Designing a minibinder against an archaeal phospholipid-binding protein

The target is an archaeal phospholipid-binding protein of the PBP family: MKLSSPAFDDGDPIPEKHGYDFDNVSPPLAVEDVPDDAVSLALVVDDPDAKKPAGKVWNHWTVWNVDPATGEIAEGTTPTGATEGRNSYGNSGYGGPKPPDREHTYRFHLYALDTELALDRGSTTAELQEAMAEHVLAEAELRGTFEPR

The starting binder is: LEYLYEYFSEEMIDFIKEKFYEYAEENPEAFEDYDVDEAFEYFAEFAKDLYEEDDEEDIVSKEEQLENFKENPDGFADYMYGTIESFVKKLNR

Here is the predicted structure of the unmutated complex.
């Protein structure tokens, strides 16, 4: 399974339009080689570099029950039928990078699951991770950087 | 207020309160139906829930957080402003 973006290469800078203080829209994503037995996908975007300035890993986007046939997720969209969780800003959906101190590396984690999840809208990343723990068929990761602006 | 002491030192809580009141002064229209002191109590509970729901391994110790805060208070403020904006958006729904 592979996760990529047409907007940036793995390990490269995320365009500023996806930052919190800019357009604050999710980047476009491409999904390839999903296991044939996958029933749903889940996506988690977080920032472990926020531990120093914010006191914790900052969750930027949490999504589950994504159709496993999804090949592309368009910029600024939530996949049809999918559910979005609460990010660390306290909002449902995507909240973009806003590193206050230095360049942070953001992690886009994709999970292929053998089930759909019965999580309520606005559930947290921790609740998602608990719900999917025994259901993960495959994982993929994409990394992007963002500098203080 | 007591909700925040589990995750933040008293100095950090005073700072969070200062930033919330600055935001309210700069955005009075968002608070015209609310007592700002009462709104802060609801915000404190909102912020506590965001930290309470994370795994222990994803949260730094309260002592380390205070040390990091003292090094860069404005960096912490930037995250708190984002959380305050989310809270105020929910008030006006």
């Amino acid at each position: 399974m592979k996760l990529s973006s047409p907007a940036f290469d793995d390990g490269d800078p995320i365009p500023e339009k996806h930052g919190y203080d800019f357009d604050n829209v999710s980047p476009p994503l491409a999904v390839e080689d999903v296991p044939d037995d996958a029933v749903s996908l889940a996506l988690v975007v977080d920032d472990p570099d926020a531990k120093k300035p914010a006191g914790k890993v900052w969750n930027h986007w949490t999504v589950w029950n994504v159709d496993p046939a999804t090949g592309e997720i368009a910029e600024g969209t939530t996949p049809t039928g999918a559910t979005e969780g609460r990010n660390s800003y306290g909002n449902s959906g995507y909240g973009g990078p806003k590193p206050p101190d230095r360049e942070h590396t953001y992690r886009f984690h994709l999970y292929a699951l053998d089930t759909e999840l019965a999580l309520d809208r606005g559930s947290t990343t921790a609740e998602l991770q608990e719900a999917m723990a025994e259901h993960v068929l495959a994982e993929a990761e994409l990394r992007g950087t963002f500098e203080p602006r | 207020l007591e909700y925040l002491y589990e995750y933040f030192s008293e100095e950090m809580i005073d700072f969070i309160k200062e930033k919330f009141y600055e935001y309210a002064e700069e955005n009075p229209e968002a608070f015209e139906d609310y007592d700002v002191d009462e709104a802060f109590e609801y915000f404190a509970e909102f912020a506590k829930d965001l930290y309470e729901e994370d795994d222990e391994e994803d949260i730094v110790s309260k002592e380390e957080q205070l040390e990091n805060f003292k090094e860069n208070p404005d960096g912490f403020a930037d995250y708190m402003y984002g959380t305050i904006e989310s809270f105020v958006k929910k008030l006006n729904r």

All structures and outcomes here come from computation, and none has been measured.

Round 1 makes the substitutions F76R and Y79S in binder helix 5. F76 only grazes the target's P53 and A54, whereas Y79 lies against its A50, P53, A54, W58 and P100. The result is a large predicted loss relative to the parent, the best design so far. The variant cannot be placed reliably on the target, plausibly because serine is too small to cover this nonpolar patch, though the arginine may also contribute.

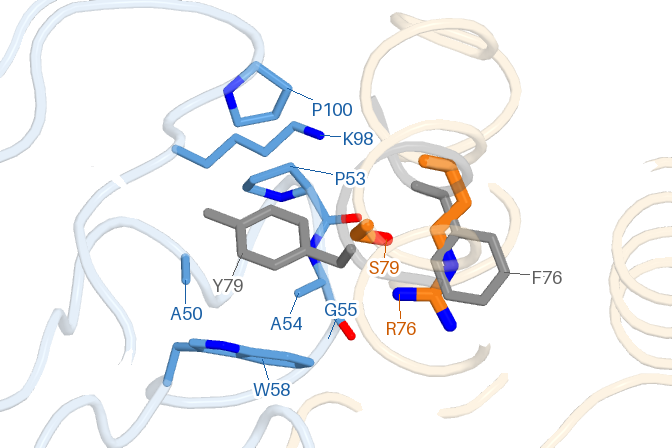
Y79S and F76R are overlaid on the parent's pose, with old side chains gray, new ones orange, and target residues, including P53, A54 and W58, blue. The close-ups each come from a single predicted structure, whose polar contacts are dashed; the text goes by what most predictions agree on, which may be fewer bonds.

Round 2 combines Y51A, D54P, N72D and Y79R. Binder Y51 hydrogen-bonds to the backbone of target A54 and rests on K56. The binder's D54 has no steady partner, its N72 skims target P100 and D101, and Y79 covers the nonpolar patch. The set is predicted to be severely damaging. Again no dependable pose emerges, and removing both interface tyrosines is a likely cause.

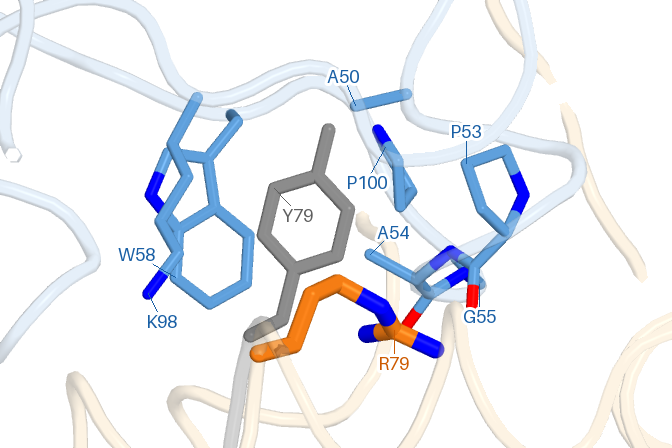
Y79R is overlaid on the parent's pose beside target P53, W58 and P100.

Round 3 tries D49S, D54H, V60R and G75Q. V60 touches target K51 and G55, forming a backbone hydrogen bond with the latter. D49 brushes target R86, G75 brushes target P53 and P100, and D54 is free. The variant underperforms in silico. R60 keeps the backbone bond, S49 bonds to target R86, and Q75 reaches target P100 and D101. However, R60 now meets target K52, which loses its salt bridge to binder E71, suggesting that a positive charge sits poorly beside these lysines.

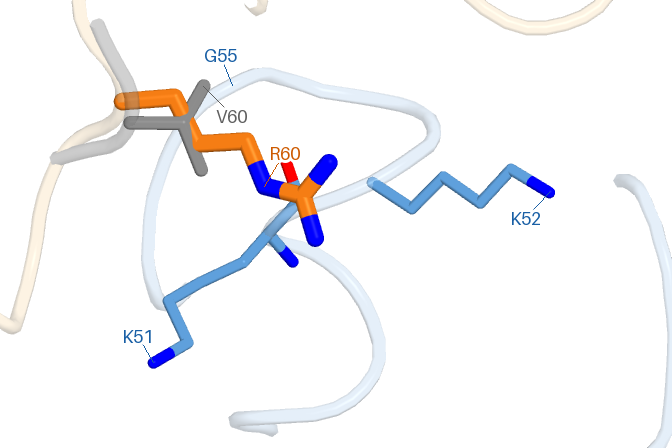
V60R is shown with target K51, K52 and G55.

Round 4 introduces L50Y, I59W, N68E and Y79L. L50 contacts target R86 and G90, I59 skims target K51, G55 and K56, and N68 hydrogen-bonds to the backbone of target K52. Y79 occupies the nonpolar patch. Binding is predicted to be greatly impaired. Without a reliable pose, the damage cannot be traced to any one substitution.

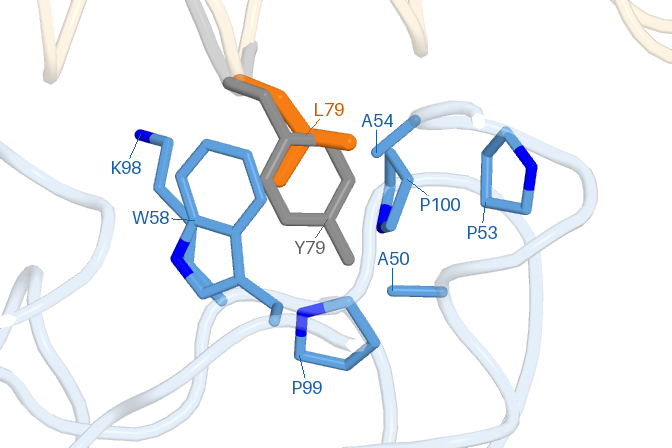
Y79L appears among target P53, A54, W58 and P100.

Round 5 alters helix 5 with F76N, D78E, S86A and K90R. D78 lies against target K98 and P100, and S86 bonds to the backbone of target Y89. F76 lightly touches target P53 and A54, as K90 does target G90. A large predicted loss follows, although N76 gains a hydrogen bond to target P53 and E78 a salt bridge to target K98. A86 lacks serine's hydrogen bond, and R90 approaches target R86, so charge repulsion may be part of the cost.

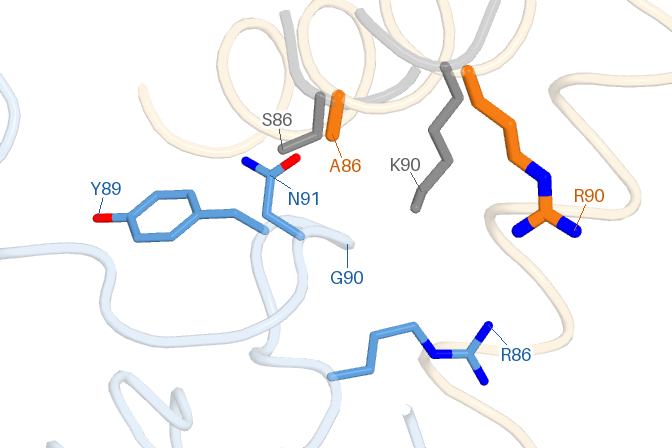
S86A and K90R are shown near target R86, Y89 and G90.

Round 6 pairs D49E, at a marginal contact with target R86, with N68E, at the hydrogen bond to target K52. The pair underperforms badly in silico. E49 forms a salt bridge with R86, but K52 loses both its bond to position 68 and its salt bridge to binder E71. Asparagine can donate a hydrogen bond to a backbone carbonyl and charged glutamate cannot, which may explain the loss.

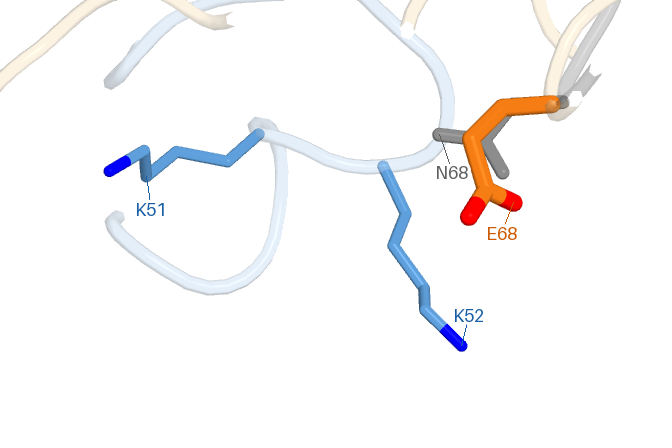
N68E is drawn beside target K51 and K52.

Round 7 tests E53R and G82Y. E53 only just reaches target A126, and G82 sits at the edge of target Y20 and Y89. The combination is predicted to be damaging. R53 pairs with target E127 but comes close to the positive R86, while Y82 engages target Y89 and K98. Binder L50 and D78 lose packing contacts, so the larger side chains may displace interactions that already work.

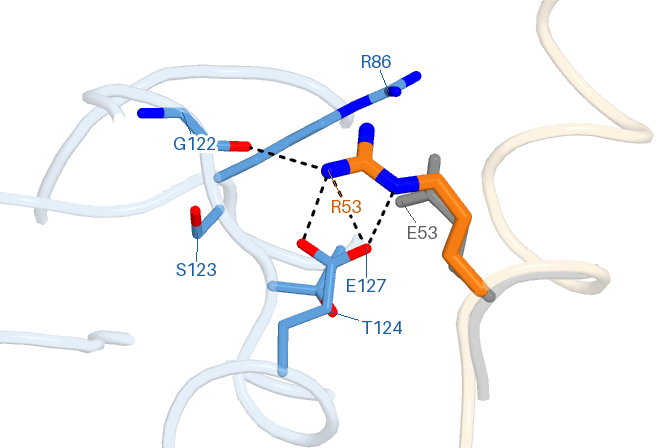
E53R is shown with target R86, T124 and E127.

Round 8 makes the loop substitutions D54E and V60L. D54 has no stable contact, while V60 rests on target K51 and G55. This variant outperforms the parent in silico and replaces it. L60 keeps the same partners and backbone bond, and E54 remains unengaged. Leucine may fit more snugly, but the contacts do not explain the gain.

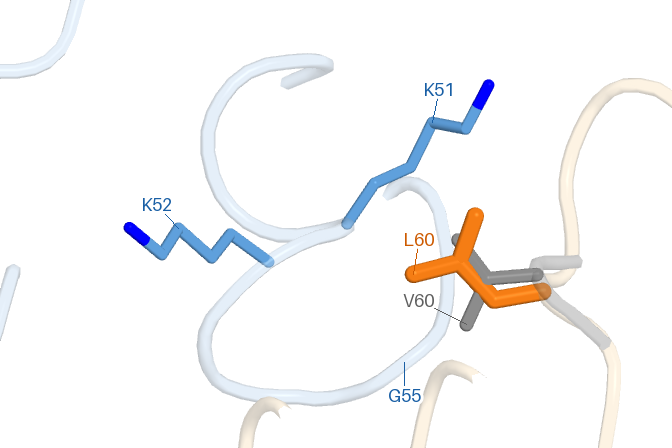
V60L appears beside target K51, K52 and G55.

Round 9 combines G75Y and Y79S, adding a ring where glycine offers little contact and removing the one on the nonpolar patch. The predicted loss is large. Y75 reaches target P100 and D101, but S79 retains only target A54. A nearby tyrosine apparently cannot stand in for Y79.

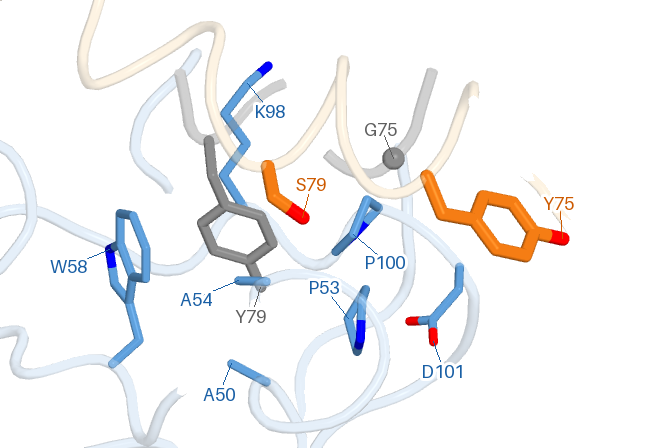
Y79S and G75Y are shown with target A54, W58, P100 and D101.

Round 10 brings N72Y and F76I. In the current parent, N72 grazes target D101 and F76 leans on target A54. The substitutions are predicted to impair binding severely. No trustworthy pose results, and such modest original contacts leave the cause unclear.

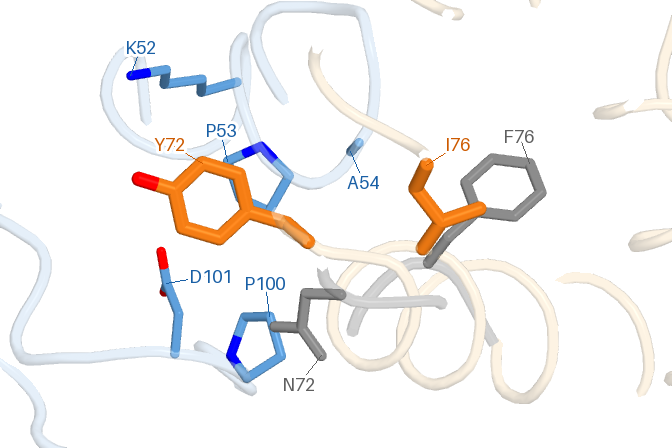
F76I and N72Y are drawn near target P53, A54 and D101.

Round 11 tries D78T and T83V. D78 contacts target P100, and T83 scarcely reaches target W58, S88 and Y89. The pair is predicted to be advantageous and is carried forward. T78 lies against both K98 and P100 of the target, and V83 settles on W58. Exchanging threonine's hydroxyl for a methyl group probably suits the tryptophan ring, though either substitution could supply the gain.

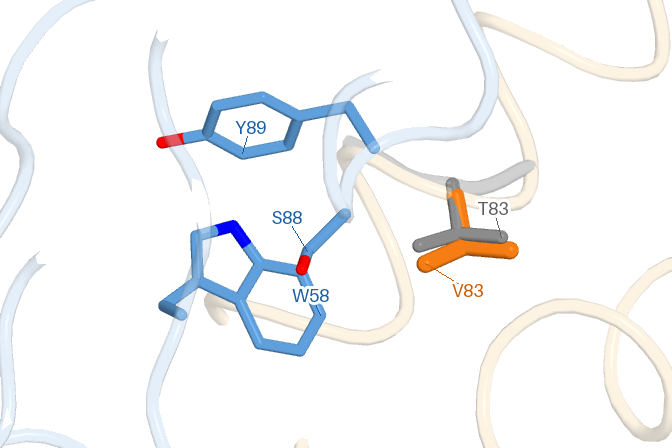
T83V is shown beside target W58, S88 and Y89.

Round 12 introduces E53K, D58N, F76Y and T78Y. E53 forms a salt bridge with target K56, and D58 pairs its backbone with target V57. F76 skims target P53 and A54, while T78 touches target K98 and P100. The outcome is a predicted loss. N58 preserves the backbone bond, Y76 contacts target A54, and Y78 adds a hydrogen bond to target D21. K53, however, gives up the salt bridge and sits near target R86, a repulsion that may outweigh those additions.

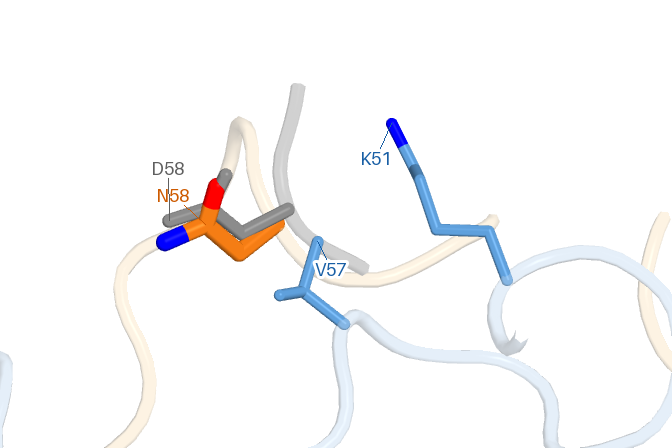
D58N appears with target K51 and V57.

Round 13 makes Y51K and G82A. Y51 bonds to the backbone of target A54 and lies against K56 and W58, while G82 hardly meets target Y20 and Y89. The variant underperforms in silico. A82 makes fuller contact with both target tyrosines, but K51 keeps only K56. Losing the ring and its hydrogen bond seems the likelier cause.

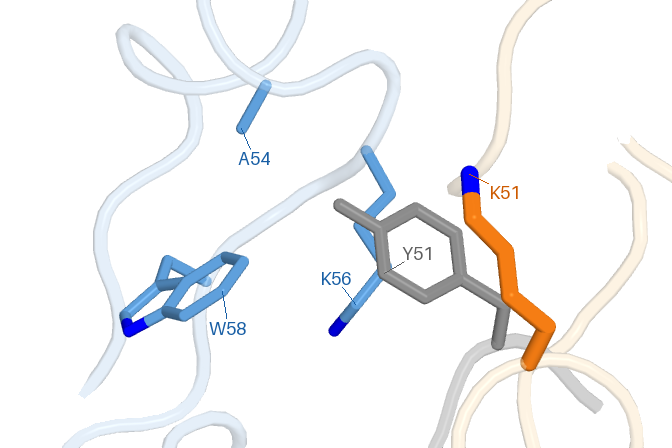
Y51K is shown with target A54, K56 and W58.

Round 14 combines Y34H, E53D, D58N and K90Q. Y34 has no steady target contact, E53 pairs with target K56, and D58 and K90 bond to the backbones of target V57 and G90, respectively. Together they give a predicted gain, and all enter the parent. D53 now touches target T124, near the like-charged E127, and Q90 only brushes G90. H34 and N58 behave like their predecessors, so the contacts offer no clear reason for the improvement.

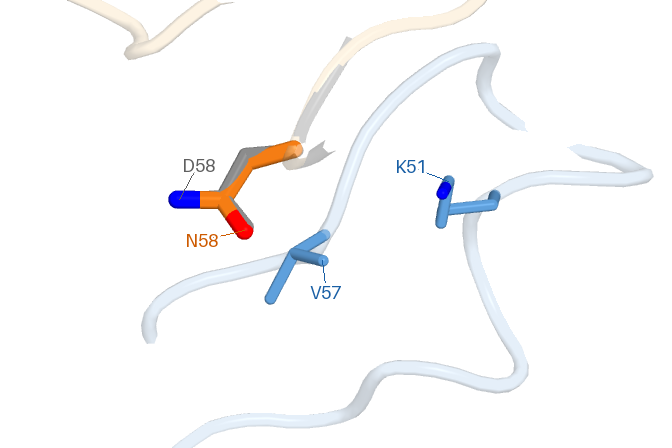
D58N is drawn next to target K51 and V57.

Round 15 tests Y42K, A47L, I59R and S86G. Y42 and A47 lack stable target partners, I59 rests on target K56, and S86 hydrogen-bonds to target Y89 and N91. The set is predicted to improve binding and is kept. R59 still contacts K56, and G86 bonds to N91 through its backbone. K42 and L47 remain off the interface, so any contribution from them may act through the binder's own fold.

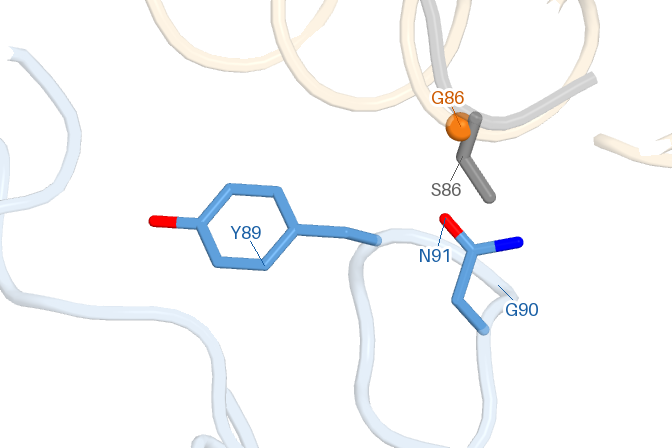
S86G is shown with target Y89, G90 and N91.

Round 16 brings N58E, L60Y, Q65S and Y79I. N58 and L60 pair with the backbones of target V57 and G55, Q65 also touches G55, and Y79 spans the nonpolar patch. The changes are predicted to be highly damaging. Y60 keeps its backbone bond, but E58 loses its own, S65 draws back from G55, and I79 misses target A50 and P53. The hold on this whole target segment appears to loosen.

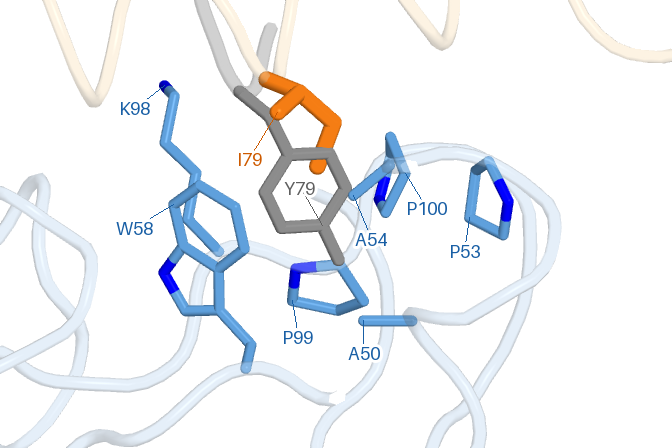
Y79I appears among target A50, P53, W58 and P100.

Round 17 makes Y51D, N68S, F76I and F87N. Y51 and N68 bond to the backbones of target A54 and K52. F76 grazes target P53 and A54, and F87 grazes target Y89. The variant underperforms by a wide margin in silico. S68 preserves its hydrogen bond and I76 gains a backbone bond to P53, but D51 hardly reaches target K56, and N87 stays peripheral. Removing these aromatic rings may weaken both the interface and the binder's internal packing.

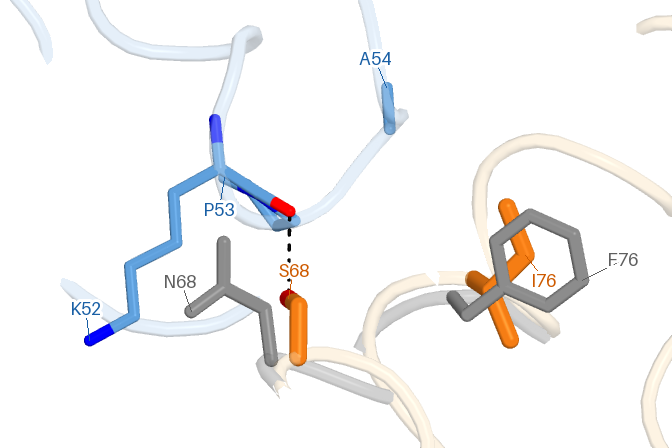
N68S and F76I are shown beside target K52, P53 and A54.

Round 18 pairs Y79L with V83W. Y79 covers the nonpolar patch, and V83 joins it on target W58. The predicted loss is large. W83 adds a hydrogen bond to the backbone of target S88, but L79 misses target A50, and binder E85 loses its bond to target Y20. Leucine probably covers the patch less well, and the bulky tryptophan may shift the helix.

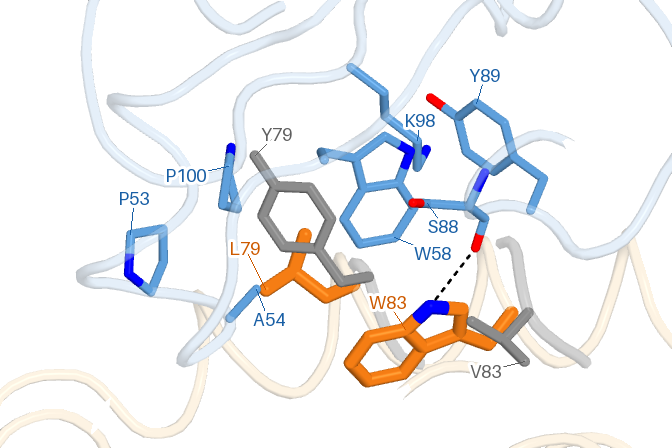
Y79L and V83W are drawn with target P53, W58, S88 and P100.

The best design is the one from round 15, which far outperforms the start in silico and has a confidently predicted interface. It carries Y34H, Y42K, A47L, E53D, D54E, D58N, I59R, V60L, D78T, T83V, S86G and K90Q.

Its sequence is: LEYLYEYFSEEMIDFIKEKFYEYAEENPEAFEDHDVDEAFEKFAEFLKDLYEDEDEENRLSKEEQLENFKENPDGFATYMYGVIEGFVKQLNR

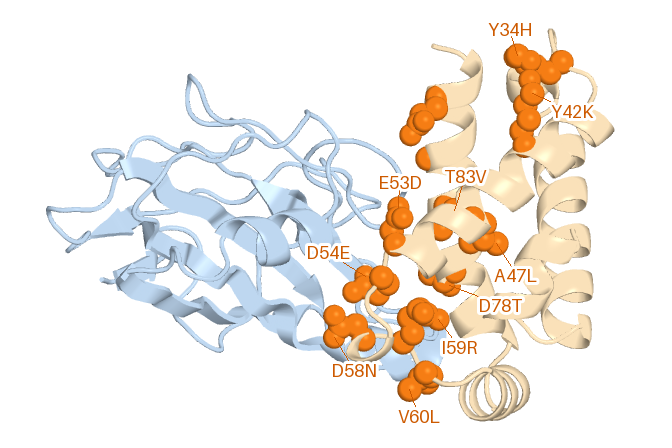
The final complex has the target in pale blue and the binder in pale orange, with side chains that differ from the start as orange spheres.

The predictions favor a binder with tyrosine at 79, covering target A50, P53, A54, W58 and P100, and another at 51, bonding to target A54. They also favor N68 and E71 against target K52, and a loop whose backbone at 58 and 60 pairs with target V57 and G55. Every variant replacing binder Y51, N68, F76 or Y79 fares worse, although none of these changes is tested alone.

Around that core, the favored binder side chains are modest in size: leucine at 60, threonine at 78, valine at 83 and glycine at 86. Acidic residues at 53 and 54 meet target R86 and K56 in the final model, and E85 bonds to target Y20. The predictions argue against positive charge close to target R86, against enlarging binder G75 or G82, and against trading established contacts for new ones at the rim.